The starting design is a 76-residue helical minibinder against a thioredoxin from a Gemmatimonadota bacterium.

Target: MHSGKTLRLRCIFCLTLTSVKLERKKGEGRCDHCSKPVLLDRPIKIVQDDFNETVVNSEIPVLVDFYADWCGPCKMVNPIIDDIAGRKEGELVVIKIDADTAHELMEDMKVTSVPTLLLFKGGEEISRSVGLEPEKIKEMVEHAIT

Starting design: MELDIEEKRERVQKNIYDIVYRVMKKEKGEVDEDAFLDLFMSVTVRALYAVNRGEIKNDEEIDRFLAETAIKQLRQ

Computed backbone of the complex, before any changes:
Amino acid sequence: MHSGKTLRLRCIFCLTLTSVKLERKKGEGRCDHCSKPVLLDRPIKIVQDDFNETVVNSEIPVLVDFYADWCGPCKMVNPIIDDIAGRKEGELVVIKIDADTAHELMEDMKVTSVPTLLLFKGGEEISRSVGLEPEKIKEMVEHAIT
Amino acid sequence: MELDIEEKRERVQKNIYDIVYRVMKKEKGEVDEDAFLDLFMSVTVRALYAVNRGEIKNDEEIDRFLAETAIKQLRQ
């Protein structure tokens, strides 16, 4: 039951870090500053500076994808995490972090290659997938939400 | 004159929508909503990264950075 849980995200329209209540009805999240929709049915790109508020402090599981535009296998991950974000809206949020703008965070998390996917639950990393591992990603997600 | 970090973020927020929209329309001829939001998120992240590191100093540099970043992203 996710009643009363919140997610902290930077609104893409006003760039304010906002709190979104995780409602039972999908698609009803709004920015508390500008009232525009917060779209949780797709992966969300964040700057590394937002990692603690959006990922570590999240009240639901977070799947984090470290990717780079020059990374071919990263593009093969995209349809998998797009599907997860859509199907698991409200149960899990999918976050994408561009490796080219996240060197400090990647060092802190000991991420040395892309794609690397981390599963966070309760403020802690509980599993990770390195490289193109579609079935492992799906298993990580199912384990986190059950 | 160099803007402070908050002024730079304000400039990004003010102009990014129009800049990314015009770049996408010019480069692709039309604006697909899902592709636009994906590009918009990417340009936002790179702009905030550059602002946070002091890599851009004023309104003109911010606007140029937004446009150049959007173009680069579309051409990859």

All structures and effects on binding here come from prediction, not from experiment.

The binder's second helix makes most of the contact. Its F40, M41, V45 and L48 lie against target I12 and I44 through V47. Its D34 and D38 pair with target R42 and K45, while R46 reaches an acidic patch of target D69, D98 and D100. The first helix meets target C14 and L15, and the third meets target D69.

Each candidate is made from the parent, the best design so far, and its replacements carry forward only if it becomes the new parent. Residues belong to the binder unless marked as the target's.

## Candidate 1: D34P+M41F+R53T

D34 and R53 form salt bridges with target R42 and E104, and M41 rests on target I12, I44 and K45. Taken as a set, the replacements appear to strongly disfavor binding. No reliable complex emerges. Lost charge pairs, a proline in a helix and a rigid ring at 41 are all plausible causes.

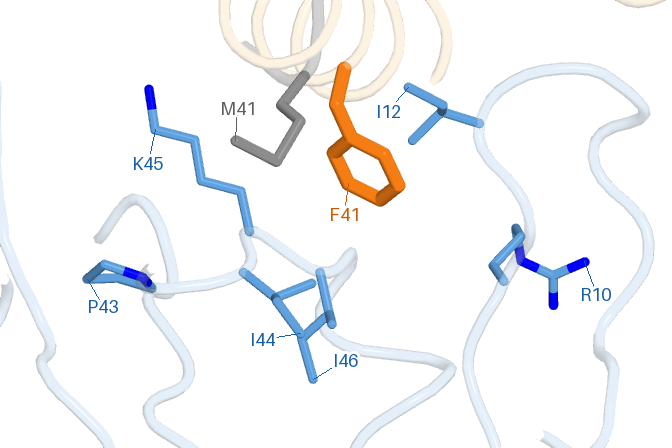
M41F near target I12, I44 and K45, with the old side chain gray, the new one orange and target residues blue. Throughout, dashed lines are the polar contacts of just the one model drawn; the text goes by what most predictions agree on, which may be fewer bonds.

## Candidate 2: L37T+S42N+R46A

L37 grazes target I12, L39 and R42, S42 hydrogen-bonds to target K45, and R46 engages the acidic patch. Compared with the parent, this candidate shows a large predicted loss of affinity. Its placement is uncertain. Alanine offers the patch no polar partner, which may contribute.

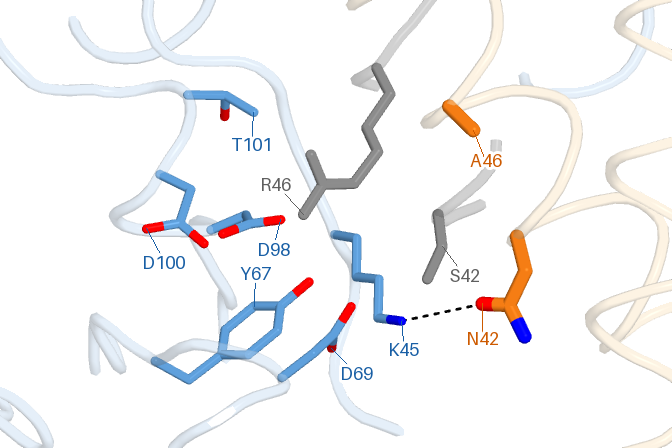
R46A and S42N with target K45, D69, D98 and D100.

## Candidate 3: Y17F+Y49D

Y17 has no consistent partner, and Y49 lies against target T101. The pair is expected to weaken binding sharply. D49 still touches target T101 and L48 gains target L15, but R46 loses its bridge to target D100. A carboxylate is probably unwelcome beside this acidic surface.

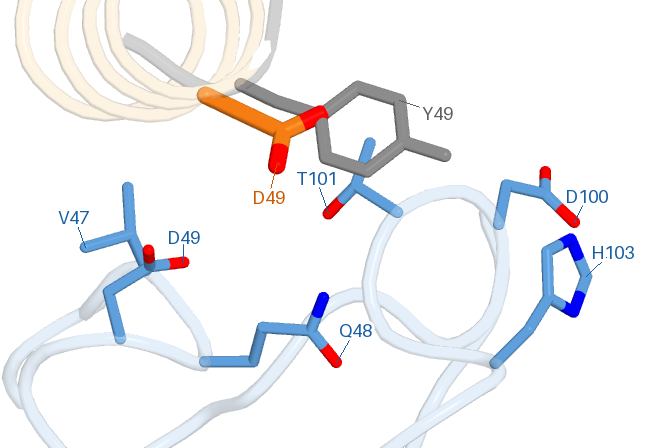
Y49D near target D49, D100 and T101.

## Candidate 4: R46F+N52F

R46 bridges to the acidic patch, and N52 hydrogen-bonds to target D49. Together, the replacements appear to disfavor binding heavily. F46 rests on target D98 and T101, and F52 on target V47 and D49. The rings likely cover carboxylates without replacing their polar partners.

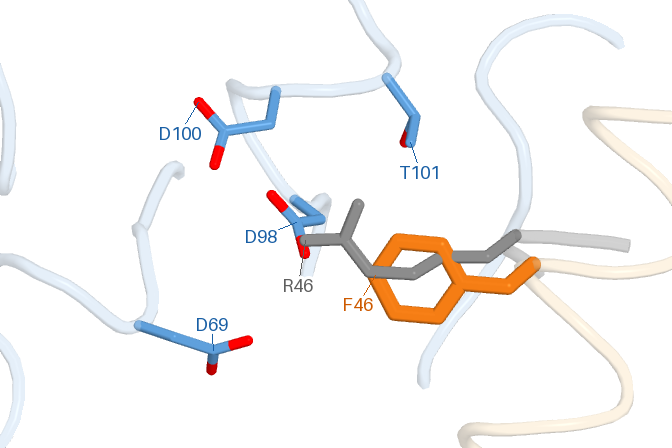
R46F with target D69, D98, D100 and T101.

## Candidate 5: L37M+R46Q

L37 sits at the edge of the interface, and R46 faces the target's aspartates. Relative to the parent, modelled affinity falls steeply. The binder finds no dependable position, so it is unclear whether glutamine could serve the patch at all.

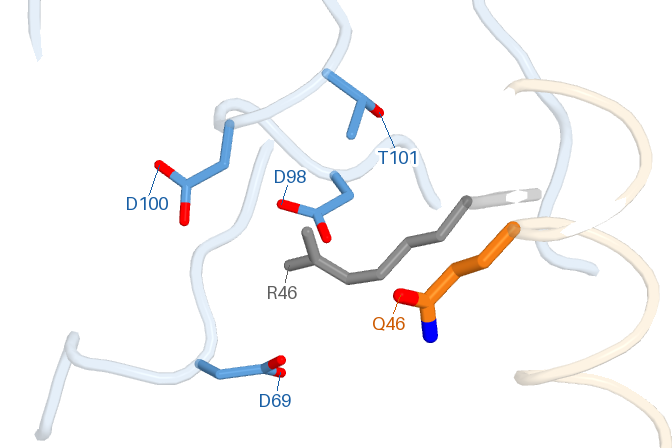
R46Q beside target D69, D98 and D100.

## Candidate 6: L37K+Y49F

L37 brushes target I12, L39 and R42, while Y49 covers target T101. These replacements are expected to weaken binding greatly. The complex is too uncertain to interpret. Lysine might repel target R42, or the tyrosine hydroxyl might matter.

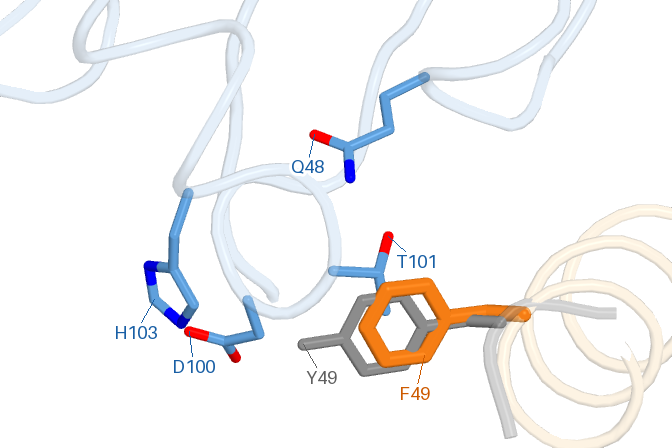
Y49F near target Q48, T101 and H103.

## Candidate 7: I16L+M41Q+L66I

I16 and L66 make no lasting contact with the target, while M41 lies on target I12, I44 and K45. As a group, the replacements appear to disfavor binding. Q41 keeps those neighbors and adds a hydrogen bond to the target K45 backbone. T44 and, faintly, L16 meet target L15, but V12 leaves it and N52 loses its bond to target D49. The changes at 16 and 66 may shift how the helices fit together.

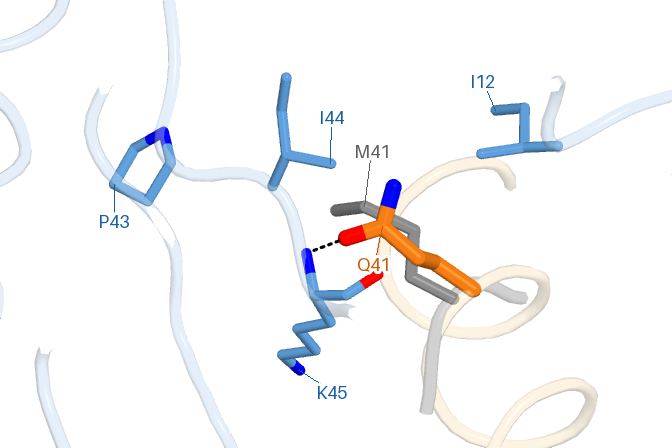
M41Q with target I12, I44 and K45.

## Candidate 8: F40H+N52H+R53P

F40 leans on target I12, and N52 and R53 make polar contacts with target D49 and E104. Against the parent, predicted affinity is much lower. H40 reaches target I12 and F13, but H52 only skims target D49 and P53 has no regular partner. The bridges from D38 to target K45 and from R46 to target D100 also go, perhaps because proline distorts the main binding helix.

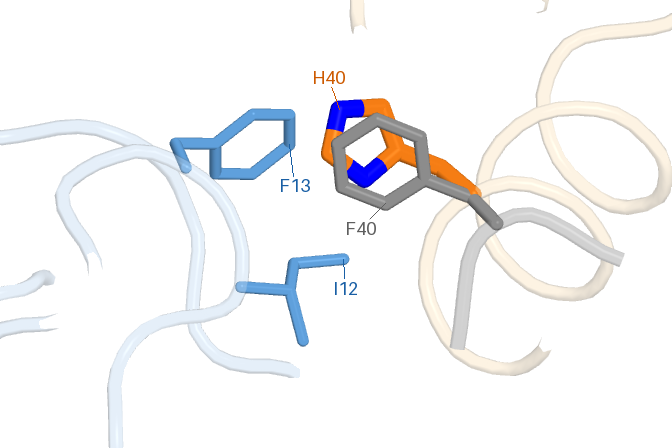
F40H beside target I12 and F13.

## Candidate 9: Q13D+R46S

Q13 touches target C14 and L15, and R46 pairs with the acidic patch. The combination is expected to weaken binding severely. No trustworthy arrangement results. Serine is probably too short to reach the aspartates, though Q13D may share the cost.

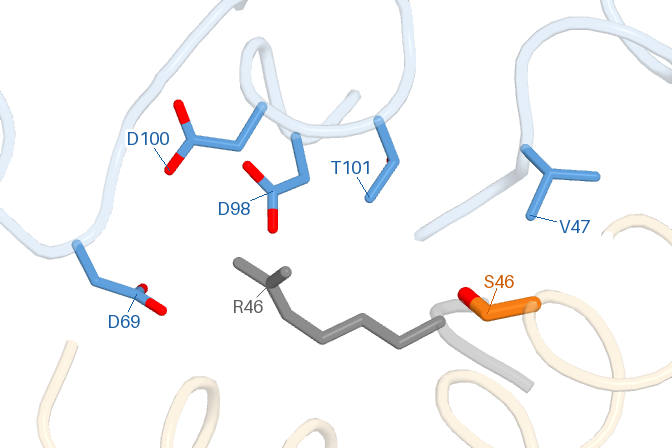
R46S with target D69, D98 and D100.

## Candidate 10: L37M+N52F

L37 has only glancing contacts, and N52 bonds to target D49. Taken together, the replacements appear to disfavor binding. M37 grazes target I12 and F13, and F52 touches target D49 without the hydrogen bond. R9 gains target L15 and the C14 backbone, but D34 loses target R42. This loss is milder than in candidates 4 and 5, which suggests that their replacements at 46 add to the damage.

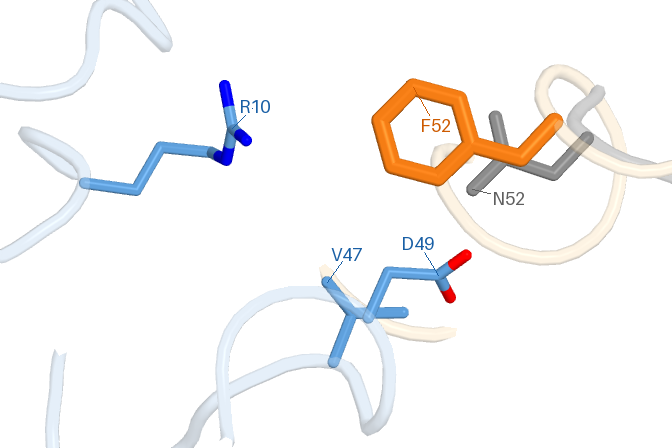
N52F near target V47 and D49.

## Candidate 11: T44I+L48I+N52M

T44 just reaches target L15, L48 rests on target V47, and N52 bonds to target D49. Compared with the parent, the candidate shows a large drop in computed affinity. I44 meets target L15 as V12 leaves it, Q13 gains target F13, and I48 keeps target V47. M52 cannot keep the hydrogen bond, and the two β-branched isoleucines may suit the helix poorly.

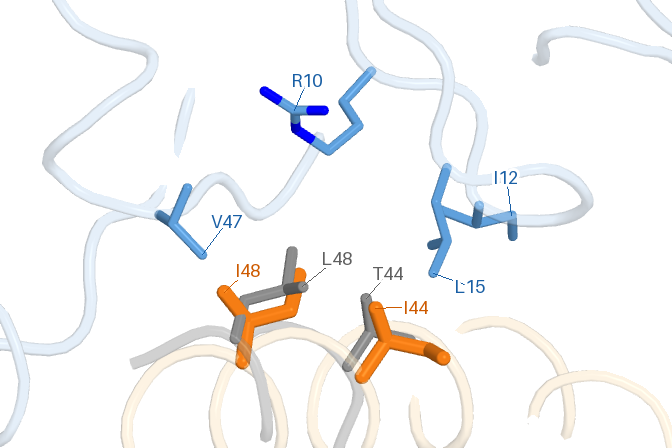
L48I and T44I with target I12, L15 and V47.

## Candidate 12: L48I+Q73F

L48 contacts target V47, and Q73 hydrogen-bonds to target D69. The pair is expected to weaken binding. Both new residues keep the same neighbors, but F73 offers the carboxylate no hydrogen bond. That is a likely cost, although L48I may contribute too.

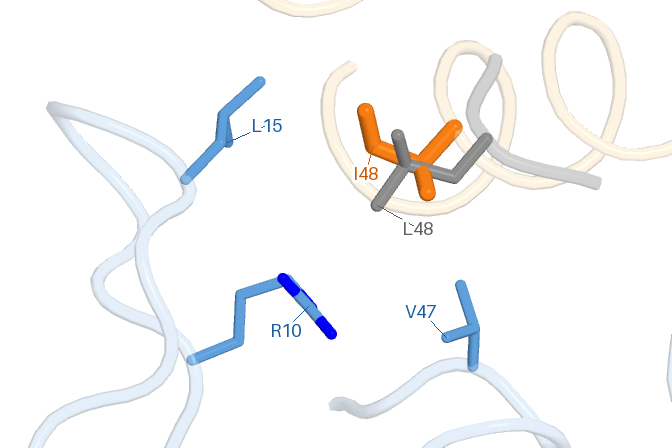
L48I near target L15 and V47.

## Candidate 13: Q13R+Y17F+M41Q

Q13 lies on target C14 and L15, Y17 has no stable contact, and M41 meets target I12, I44 and K45. As a set, the replacements appear roughly binding-neutral, and the parent stays. R13 keeps the same partners and F17 remains unengaged. Q41 gives up target I44 but bonds to the target K45 backbone, possibly an even trade.

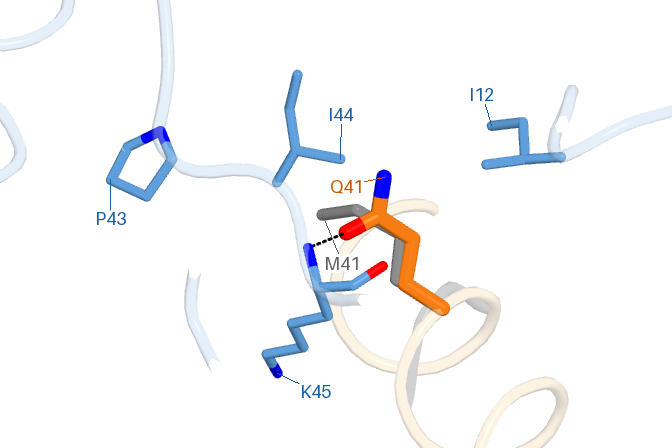
M41Q beside target I12, I44 and K45.

## Candidate 14: Q13R+M41Q+T44L

Q13 and M41 have the contacts just described, and T44 only skims target L15. Relative to the parent, this candidate shows a predicted gain in affinity, and it becomes the new parent. R13 and Q41 behave as in candidate 13. L44 now spans target I12 and L15, and Y17 gains target F13, while V12 slips off target L15. The comparison points to leucine filling a hydrophobic gap, though the two candidates also differ at 17. Unlike isoleucine, leucine branches away from the backbone and sits easily in a helix.

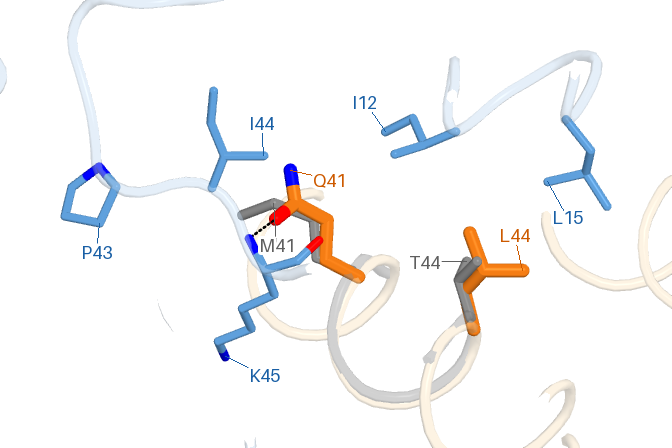
M41Q and T44L with target I12, L15 and K45.

## Candidate 15: F40L+R46H

F40 rests on target I12, and R46 makes salt bridges to the acidic patch. The pair is expected to improve binding, and this becomes the parent. L40 keeps target I12, and Q41 regains target I44. H46 hydrogen-bonds to target D98 and lies against target T101, so arginine's bridges are dispensable here. Histidine may fit because it combines a compact ring with a polar partner for the aspartate, but its share cannot be separated from that of F40L.

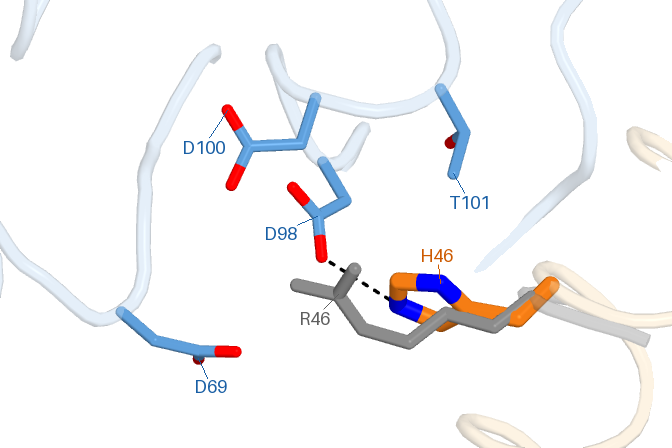
R46H with target D69, D98, D100 and T101.

## Candidate 16: R13I+H46S+Q76K

R13 touches target C14 and L15, H46 engages target D98 and T101, and Q76 bonds to target D69. Together, the replacements appear to strongly disfavor binding. I13 keeps only target L15, and S46 falls out of contact. K76 forms a salt bridge with target D69, while Q73 loses its bond there. Serine again seems too short for position 46.

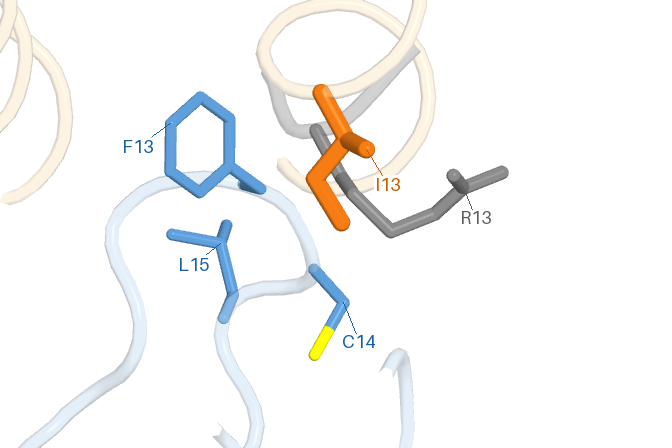
R13I near target F13, C14 and L15.

## Candidate 17: Y17F+L37I

Y17 lies against target F13, and L37 brushes target I12, F13 and L39. Compared with the parent, modelled affinity is essentially unchanged, so neither replacement is kept. F17 holds target F13, I37 grazes target I12 and R42, and Q41 loses target I12. Both swaps preserve hydrophobic shape, which may explain the tolerance.

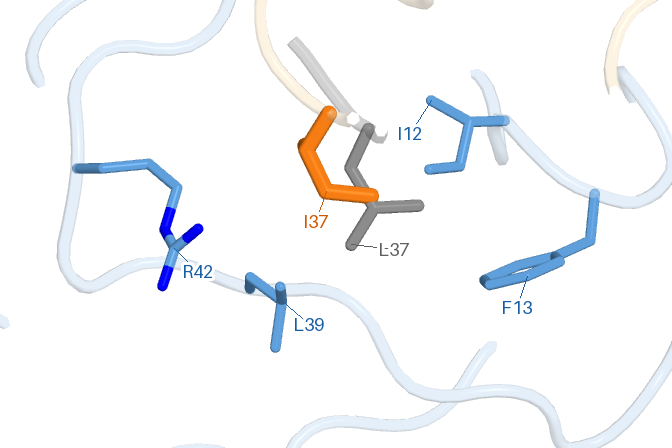
L37I with target I12, F13, L39 and R42.

## Candidate 18: R9Y+Y17F+Q73K

R9 sits near the like charge of target R10, Y17 contacts target F13, and Q73 bonds to target D69. The set is expected to improve binding, and it becomes the parent. Y9 lightly touches target R10 and L15, F17 covers target I12 and F13, and K73 forms salt bridges with target D69 and D98. Q41 loses target I44. Since Y17F appears in two neutral candidates, the gain more likely comes from relieved repulsion, the new bridges, or both.

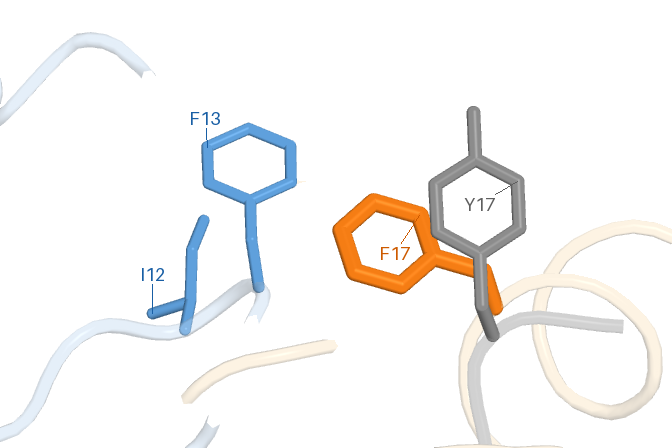
Y17F beside target I12 and F13.

## Candidate 19: F17M+D38K+L48E

F17 covers target I12 and F13, D38 pairs with target K45, and L48 rests on target V47. In combination, the replacements appear to disfavor binding severely. No credible complex forms. K38 would face a like charge and E48 would put a charge on a hydrophobic contact, so either could be responsible.

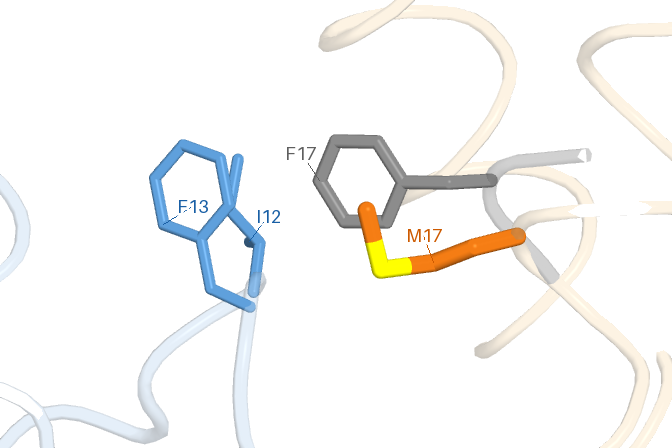
F17M near target I12 and F13.

## The final design

Candidate 18 is the best overall, carrying R9Y+Q13R+Y17F+F40L+M41Q+T44L+R46H+Q73K. Its interface is predicted with confidence, and its expected binding is far better than the start's.

Final design: MELDIEEKYERVRKNIFDIVYRVMKKEKGEVDEDAFLDLLQSVLVHALYAVNRGEIKNDEEIDRFLAETAIKKLRQ

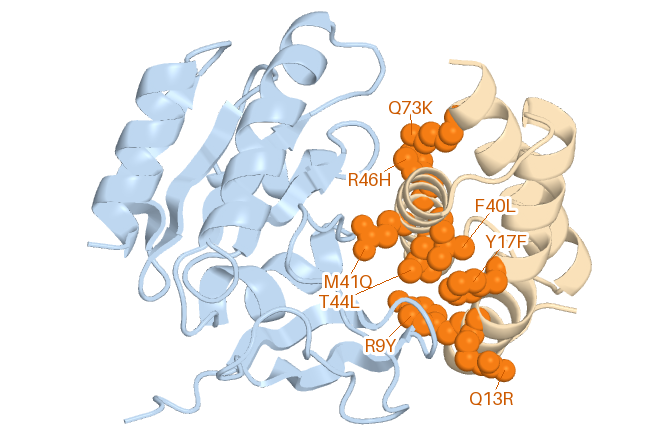
The final complex, with the target pale blue, the binder pale orange and side chains that differ from the start as orange spheres.

## What this target wants

The predictions favor hydrophobic cover for target I12, F13 and L15, supplied by F17, L40 and L44, with V12 and R13 alongside. V45 and L48 cover target V47, and Y49 lies on target T101. Target K45 takes polar partners: D38, S42 and, at its backbone, Q41. D34 pairs with target R42, and R53 with target D49 and E104.

At the acidic patch, the favored arrangement is lysine at 73, bridging target D69 and D98, with histidine at 46. In the final design that histidine rests on target T101 without its earlier hydrogen bond. Arginine also serves at 46, whereas alanine, serine, glutamine and phenylalanine appear only in much poorer candidates.

The predictions argue against placing like charges near target R10, R42, K45 or the acidic patch, setting nonpolar groups against target carboxylates, and putting proline in the second helix or isoleucine at 48. Every candidate combines replacements, so these preferences for individual positions remain inferences.